Substitutions at the interface of a minibinder with pterin-4-alpha-carbinolamine dehydratase

The starting design was a 92-residue minibinder that sat against pterin-4-alpha-carbinolamine dehydratase by pairing its first strand with a target strand, while its second helix rested on neighboring hydrophobic side chains. All structures and binding changes described here were predicted computationally rather than observed.

Target sequence: MSTLNQAHCEACSAGAPQVSEAELPELLRQIPDWNIEVRDSVMQLEKVFLFKNFKFALAFTNAVGEIAEAEGHHPGLLTEWGKVTVTWWSHSIKGLHRNDFIMAARTDEVAAKAEGRK

Starting binder sequence: EHATIRQYRRHYTLREAIRMVEREYGQRPLEEELVRDRGGNYVVLRMRDPDDPRRNRYVFIILDRRDRAVGTIDAERREDGERYAFLFRGLD

Predicted starting complex, target first:
């Protein structure tokens, strides 16, 4: 469980359980500065990334989109001038699956290599 | 319903955590209550909702067994914050 950024997403059916209360603290420690936003009873992982301008924000957005396509799991992406908000959740279970934590960790890796961060 | 659950990267004193909430809201808490029961150890701050002054927000500062602040829950309703507070039971 301590190597989320090295894991791959699994199939997540509508009947799959959400991550448990017991799992949550360790998973969150692996993805620093991600918050859980609860919107209409749906738990979502969310983090804001800051950039010098829109060009760098857009490039980061596209890089996250590429890992989403590679793993078959897709986020919410809101790109603004100098800012990208990334939101992961599993729509089929209306909440958080281990996959969402995996993708958050991969997003952090993309961000670590991204140009133009503030 | 909108709630935000945040885990701190390090431990903070209770006083530090309260000051962080005060800075974020631009206000002092309307009420402050320490709760210690059934696996819960936290302080609840009643705050005026900055987006709708007719409403409250409830900020739970979650404490570990040594009374250090380890995270927060910011919720529209107190009972929602109480529900989410149990998610932190394994933080120590």
């Amino acid at each position: 469980m301590s190597t989320l950024n090295q894991a791959h997403c699994e199939a997540c059916s509508a009947g799959a359980p959400q991550v448990s209360e017991a799992e949550l603290p360790e998973l969150l420690r692996q993805i620093p500065d991600w918050n859980i936003e609860v919107r209409d009873s749906v738990m979502q992982l969310e983090k804001v990334f800051l950039f010098k301008n829109f060009k760098f924000a857009l490039a980061f957005t596209n890089a996250v989109g590429e890992i989403a396509e590679a793993e078959g799991h897709h986020p919410g992406l809101l790109t603004e001038w100098g800012k990208v908000t990334v939101t992961w959740w599993s729509h089929s279970i209306k909440g958080l699956h281990r996959n969402d934590f995996i993708m958050a960790a991969r997003t952090d890796e993309v961000a670590a290599k991204a140009e133009g961060r503030k | 319903e909108h709630a935000t659950i945040r885990q701190y990267r390090r431990h903070y004193t209770l006083r530090e955590a309260i000051r962080m909430v005060e800075r974020e809201y631009g206000q002092r808490p309307l009420e402050e209550e320490l709760v210690r029961d059934r696996g819960g150890n936290y302080v609840v701050l009643r705050m005026r909702d900055p987006d709708d002054p007719r409403r409250n927000r409830y900020v739970f500062i979650i404490l570990d067994r040594r009374d250090r602040a380890v995270g927060t829950i910011d919720a529209e309703r107190r009972e929602d914050g109480e529900r989410y507070a149990f998610l932190f039971r394994g933080l120590d």

Binder A3 and I5 formed backbone hydrogen bonds with target V38 and I36, respectively, and packed against the same residues. Binder H2 and T4 hydrogen-bonded to target E37, and binder R9 formed a salt bridge with target D33. From the binder's helix, Y84 contacted target V38 and M43, and L87 contacted target L24. Each mutant was made from, and compared with, the best design so far, termed the template.

Substituting E to G at position 1 was predicted to stabilize the complex. The terminal glutamate had hydrogen-bonded to target D40 and S41, whereas glycine only grazed V38. Elsewhere, binder L87 gained packing with target M43, and binder F88 with target L24 and L28, so releasing the terminus may have let these hydrophobic residues settle closer. This mutant became the template.

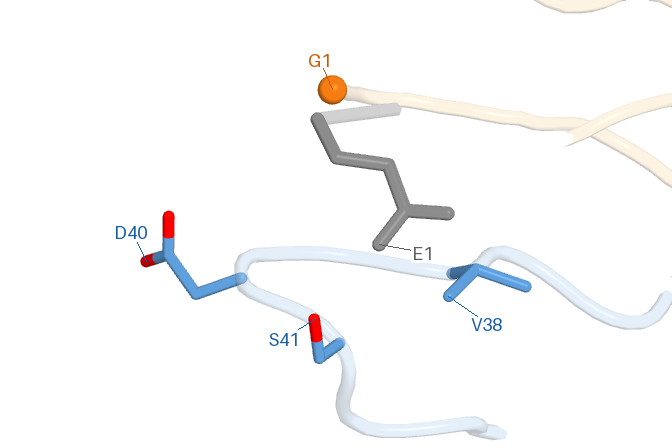
E to G at position 1, with the old residue in gray, the new one in orange and target V38, D40 and S41 in blue. These views use one predicted model apiece and draw its polar contacts as dashes; the text follows the consensus of the predictions, so the two can differ.

With L to Y at position 91, in the C-terminal loop, predicted binding was stronger. Leucine had made marginal contact with target P25 and L28; tyrosine lay against R29, whose long, cationic side chain can suit an aromatic ring. Binder Q7 gained packing with target P32 and a hydrogen bond to the W34 backbone, and binder F86 met target E21, although binder L87 and F88 lost some packing. The substitution was carried forward alongside G1.

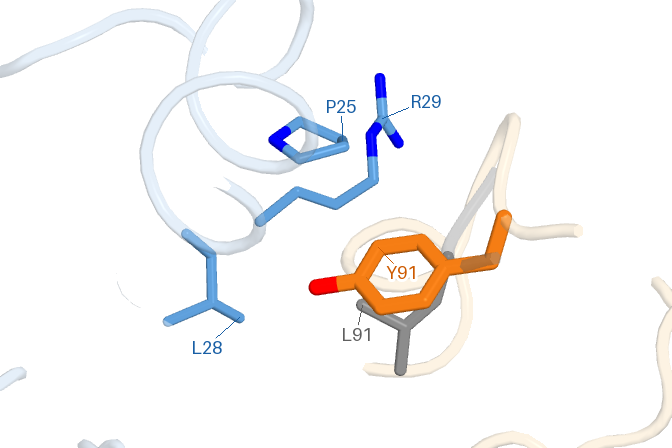
L to Y at position 91, with the old binder laid onto the new pose beside target P25, L28 and R29.

The mutant with Y to F at position 91 ranked far lower than the template. Without its hydroxyl, the ring left target R29 for P25 and L28, and binder Q7 lost its contacts with the target loop at I31, P32 and W34. The hydroxyl may therefore favor the placement beside R29, although no hydrogen bond was identified for it.

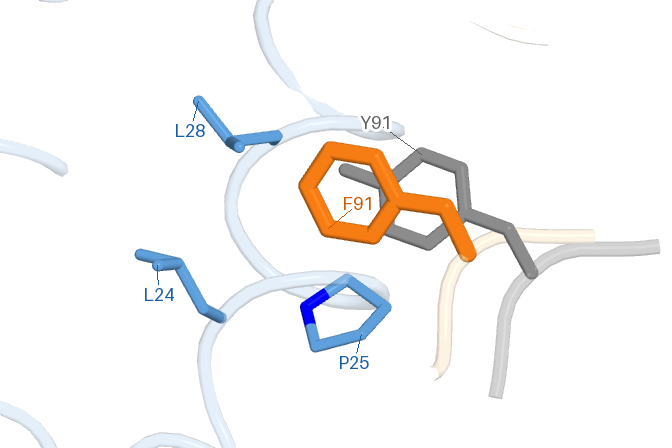
Y to F at position 91, with the old binder laid onto the new pose beside target L24, P25 and L28.

Changing Y to I at position 84 was predicted to destabilize the complex greatly. Tyrosine had reached from the second helix to target V38 and M43, which a shorter, branched side chain might fail to do. The mutant could not be placed reliably on the target, so this explanation remained tentative.

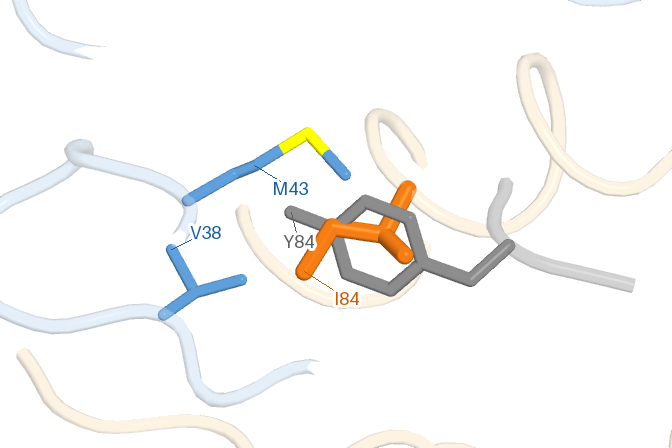
Y to I at position 84, with target V38 and M43.

Q to F at position 7, in the first strand, gave a poorer predicted binder. Glutamine had hydrogen-bonded to the target backbone at L28, I31 and W34. Phenylalanine packed against L28 and I36, but its ring cannot form those bonds, and hydrophobic contact apparently did not compensate. Binder Y91 also lost contact with target R29.

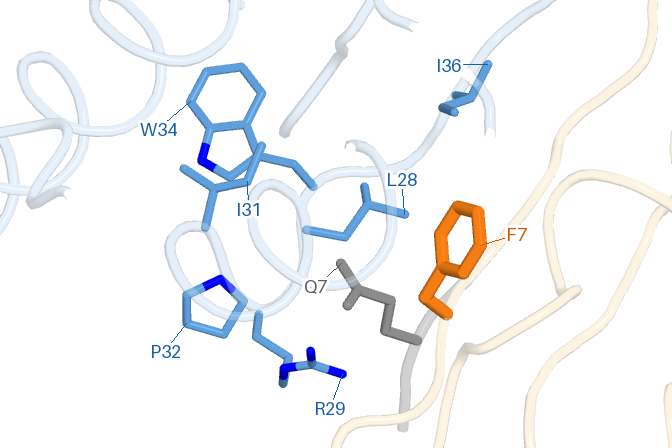
Q to F at position 7, with target L28, R29, I31, P32, W34 and I36.

After R to Q at position 6, predicted binding was much weaker. Both strand residues lay against target N35, so the local contact did not explain the result. The effect may have been indirect, since neighboring binder Q7 lost its hold on target I31, P32 and W34.

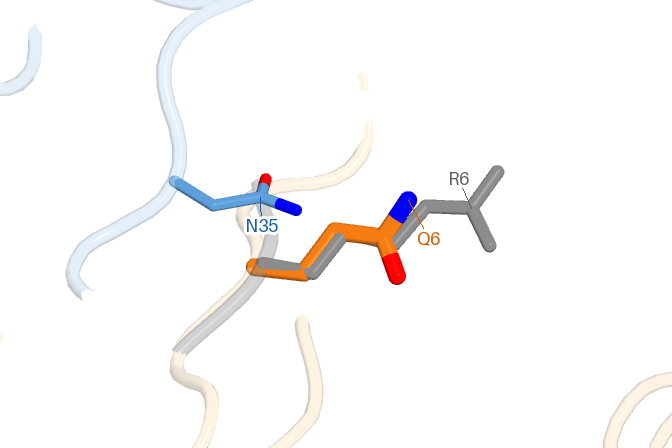
R to Q at position 6, with target N35.

The mutant carrying I to T at position 5 was predicted to bind far worse. Threonine preserved the strand pairing with target I36 and added a hydrogen bond to its backbone, but lost the packing that isoleucine had supplied. A polar bond seemed a poor exchange for that hydrophobic fit.

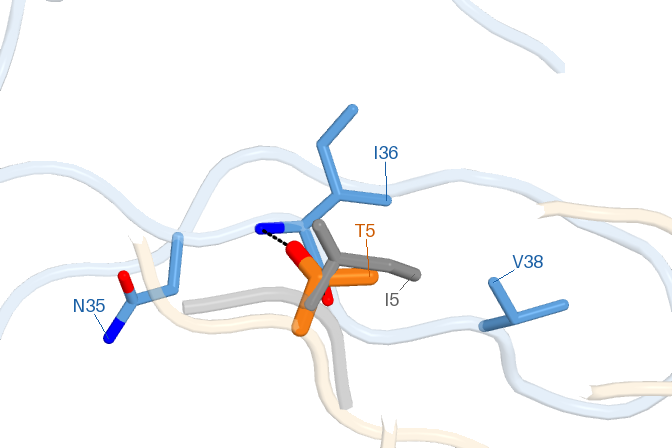
I to T at position 5, with target N35, I36 and V38.

Substituting F to N at position 86, in the second helix, lowered the ranking sharply. Phenylalanine had rested on E21 and L24 of the target, while the smaller, polar asparagine made no lasting contact. Uncovering this patch probably contributed, as may the loss of hydrogen bonds from binder Q7 to target W34 and binder R89 to target R29.

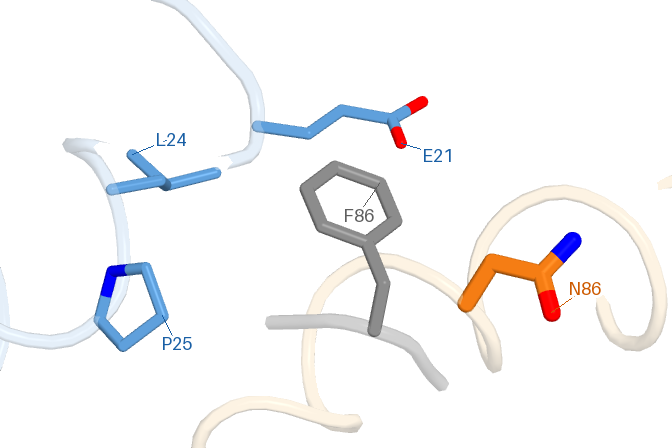
F to N at position 86, with target E21, L24 and P25.

I to F at position 5 produced a much poorer predicted binder. The backbone pairing survived, but the ring packed against target L28 instead of I36. Despite gains elsewhere, binder A3 lost packing with target V38, and binder Y84 with target M43. Together with the threonine mutant, this suggested that the position needed a close fit to I36, which hydrophobicity alone did not ensure.

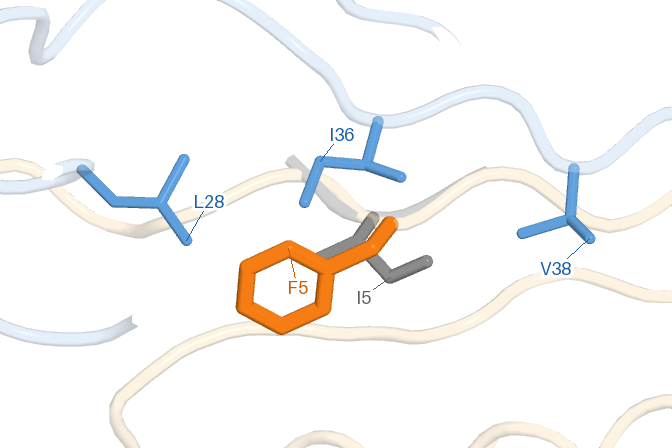
I to F at position 5, with target L28, I36 and V38.

Changing G to A at position 81 left predicted binding essentially unchanged. Neither residue at this helix position made persistent contact with the target, consistent with the added methyl group having little effect. The template retained glycine.

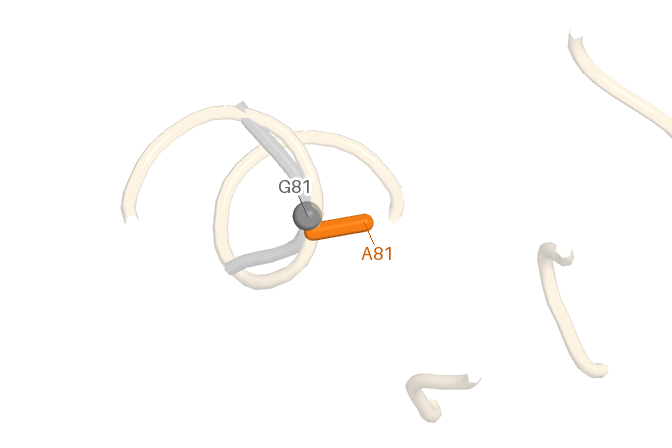
G to A at position 81, with no target residue near enough to be drawn.

R to V at position 9 was predicted to destabilize the complex substantially. From the loop after the first strand, arginine had packed against target P32 and D33 and paired with the charge of D33. Valine kept only the P32 contact. The missing salt bridge was a likely cause, although the hydrogen bonds of binder Q7 were also rearranged.

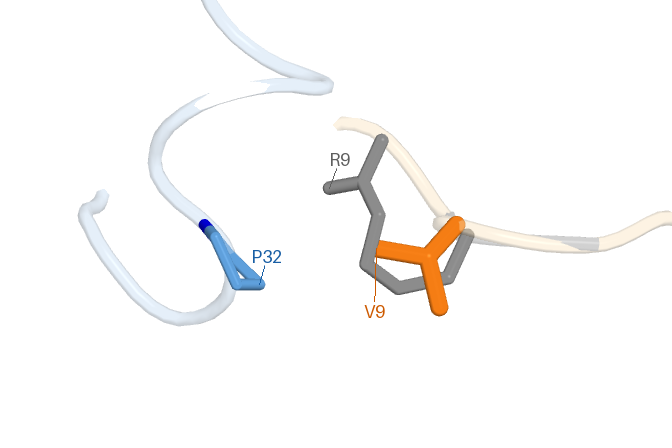
R to V at position 9, with the old binder laid onto the new pose beside target P32.

With F to W at position 86, the design was predicted to bind much worse. Tryptophan retained contact with target E21 but not L24, and binder Q7 lost contacts with the target loop. Both a smaller and a larger replacement had thus lost L24, suggesting that phenylalanine had a suitable shape for it.

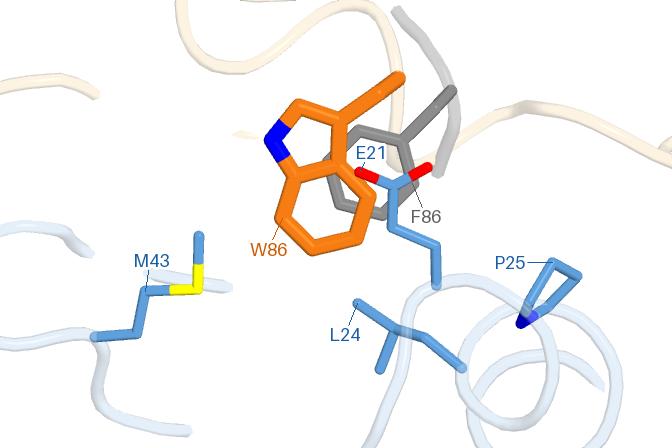
F to W at position 86, with target E21, L24, P25 and M43.

The substitution R to M at position 89 ranked far below the template. Arginine, in the C-terminal loop, had hydrogen-bonded through its backbone to target R29; methionine made no sustained contact, and binder Q7 again lost target loop contacts. Because the bond came from the backbone, the side chain may have mattered by shaping the binder's loop.

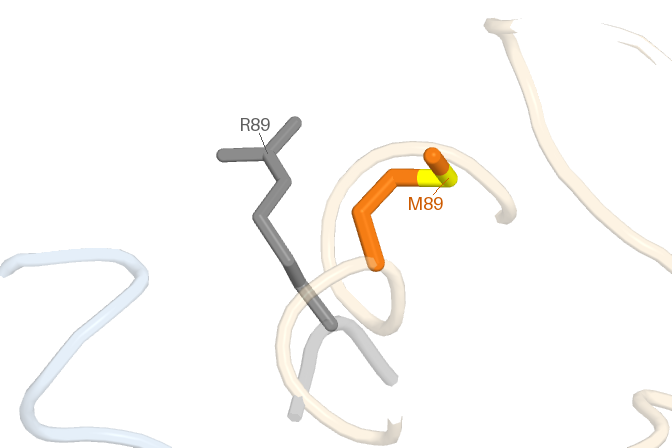
R to M at position 89, with the old binder laid onto the new pose and no target residue near enough to be drawn.

For L to F at position 87, predicted binding was far weaker. Leucine had contacted target L24 and I36 from the second helix, whereas phenylalanine contacted L24 and M43. Binder Q7 lost its interactions with target L28 and I31, suggesting that the bulkier ring disturbed the adjacent interface.

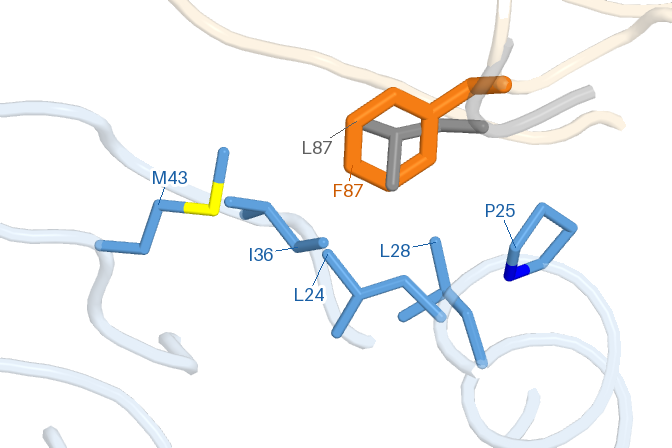
L to F at position 87, with target L24, P25, L28, I36 and M43.

A to L at position 3 made the design a much poorer predicted binder. Like alanine, leucine paired with and packed against target V38. The binder's N-terminus gained contacts with target R39 and D40, but binder Q7 lost those with target I31, P32 and W34, perhaps because the extra bulk altered how the strand sat.

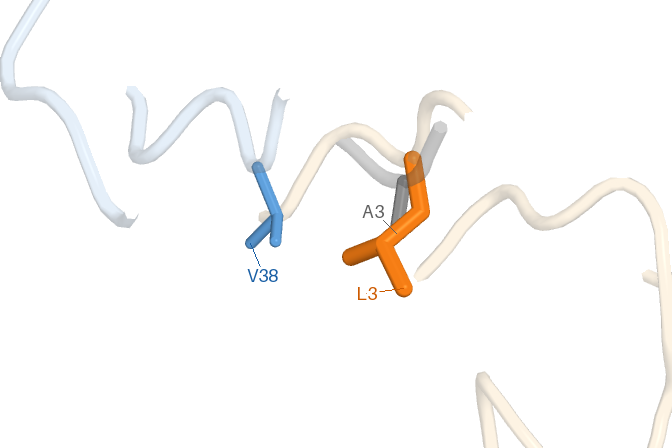
A to L at position 3, with target V38.

The mutant with A to M at position 3 also ranked far lower. Methionine kept alanine's interactions with target V38, but binder Y84 lost its packing there, and binder L87 lost target I36. Even a flexible side chain appeared too large for this position.

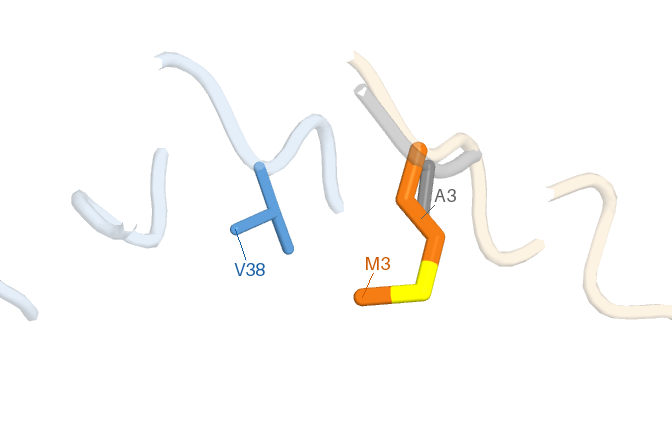
A to M at position 3, with target V38.

Substituting G to W at position 90 was predicted to be strongly destabilizing. Glycine had only brushed target R29, and tryptophan found no stable partner. The binder shifted on the target, and its Q7 lost contacts with target L28, I31 and P32. The C-terminal loop may have depended on glycine's small size or backbone freedom.

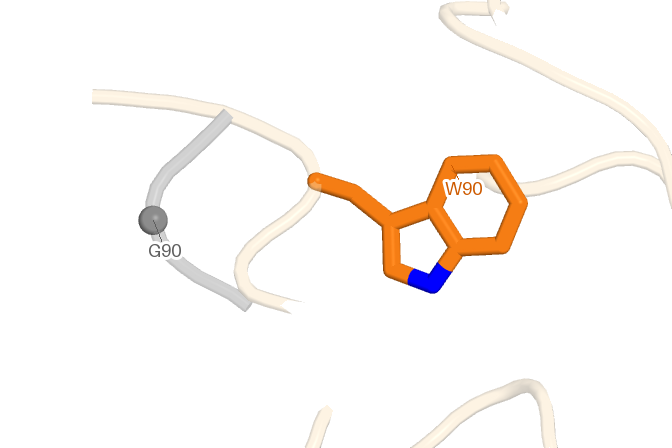
G to W at position 90, with the old binder laid onto the new pose and no target residue near enough to be drawn.

Y to E at position 91 weakened predicted binding greatly. Although glutamate could in principle pair with target R29, it made no consistent contact, and binder Q7 lost interactions with the target loop. As with phenylalanine, the loss of tyrosine's packing against R29 was a plausible cause.

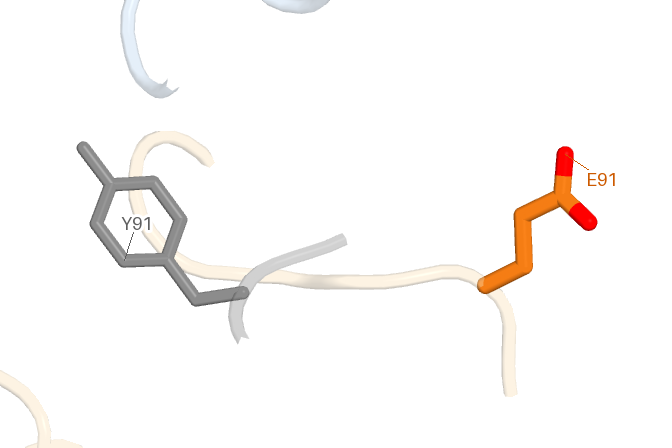
Y to E at position 91, with the old binder laid onto the new pose and no target residue near enough to be drawn.

The best design overall combined E to G at position 1 with L to Y at position 91. It ranked far higher than the starting design, and its interface was predicted with confidence.

Final binder sequence: GHATIRQYRRHYTLREAIRMVEREYGQRPLEEELVRDRGGNYVVLRMRDPDDPRRNRYVFIILDRRDRAVGTIDAERREDGERYAFLFRGYD

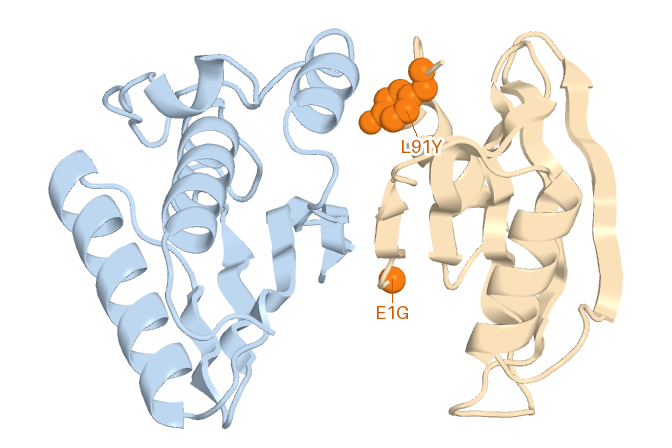
The final complex, with the target in pale blue, the binder in pale orange and the substituted positions 1 and 91 as orange spheres.

For this target, the predictions favored a binder strand paired with target I36 and V38, carrying a small alanine at position 3 and a closely fitting isoleucine at 5. They favored arginine at 6 beside target N35, a glutamine amide at 7 to hydrogen-bond with the target backbone, and arginine at 9 opposite target D33. On the binder's helix, Y84, F86 and L87 suited the hydrophobic surface of target L24, I36, V38 and M43. Near the binder's ends, the preferred residues were G1 and, facing target R29, R89, G90 and Y91. The predictions disfavored added bulk at positions 3, 5, 86, 87 and 90, small polar residues at 5 and 86, and the tested replacements of tyrosine at 84 and 91. Many lower-ranking mutants also lost hydrogen bonds from binder Q7, even when the substitution lay elsewhere, which suggested that these bonds were worth preserving.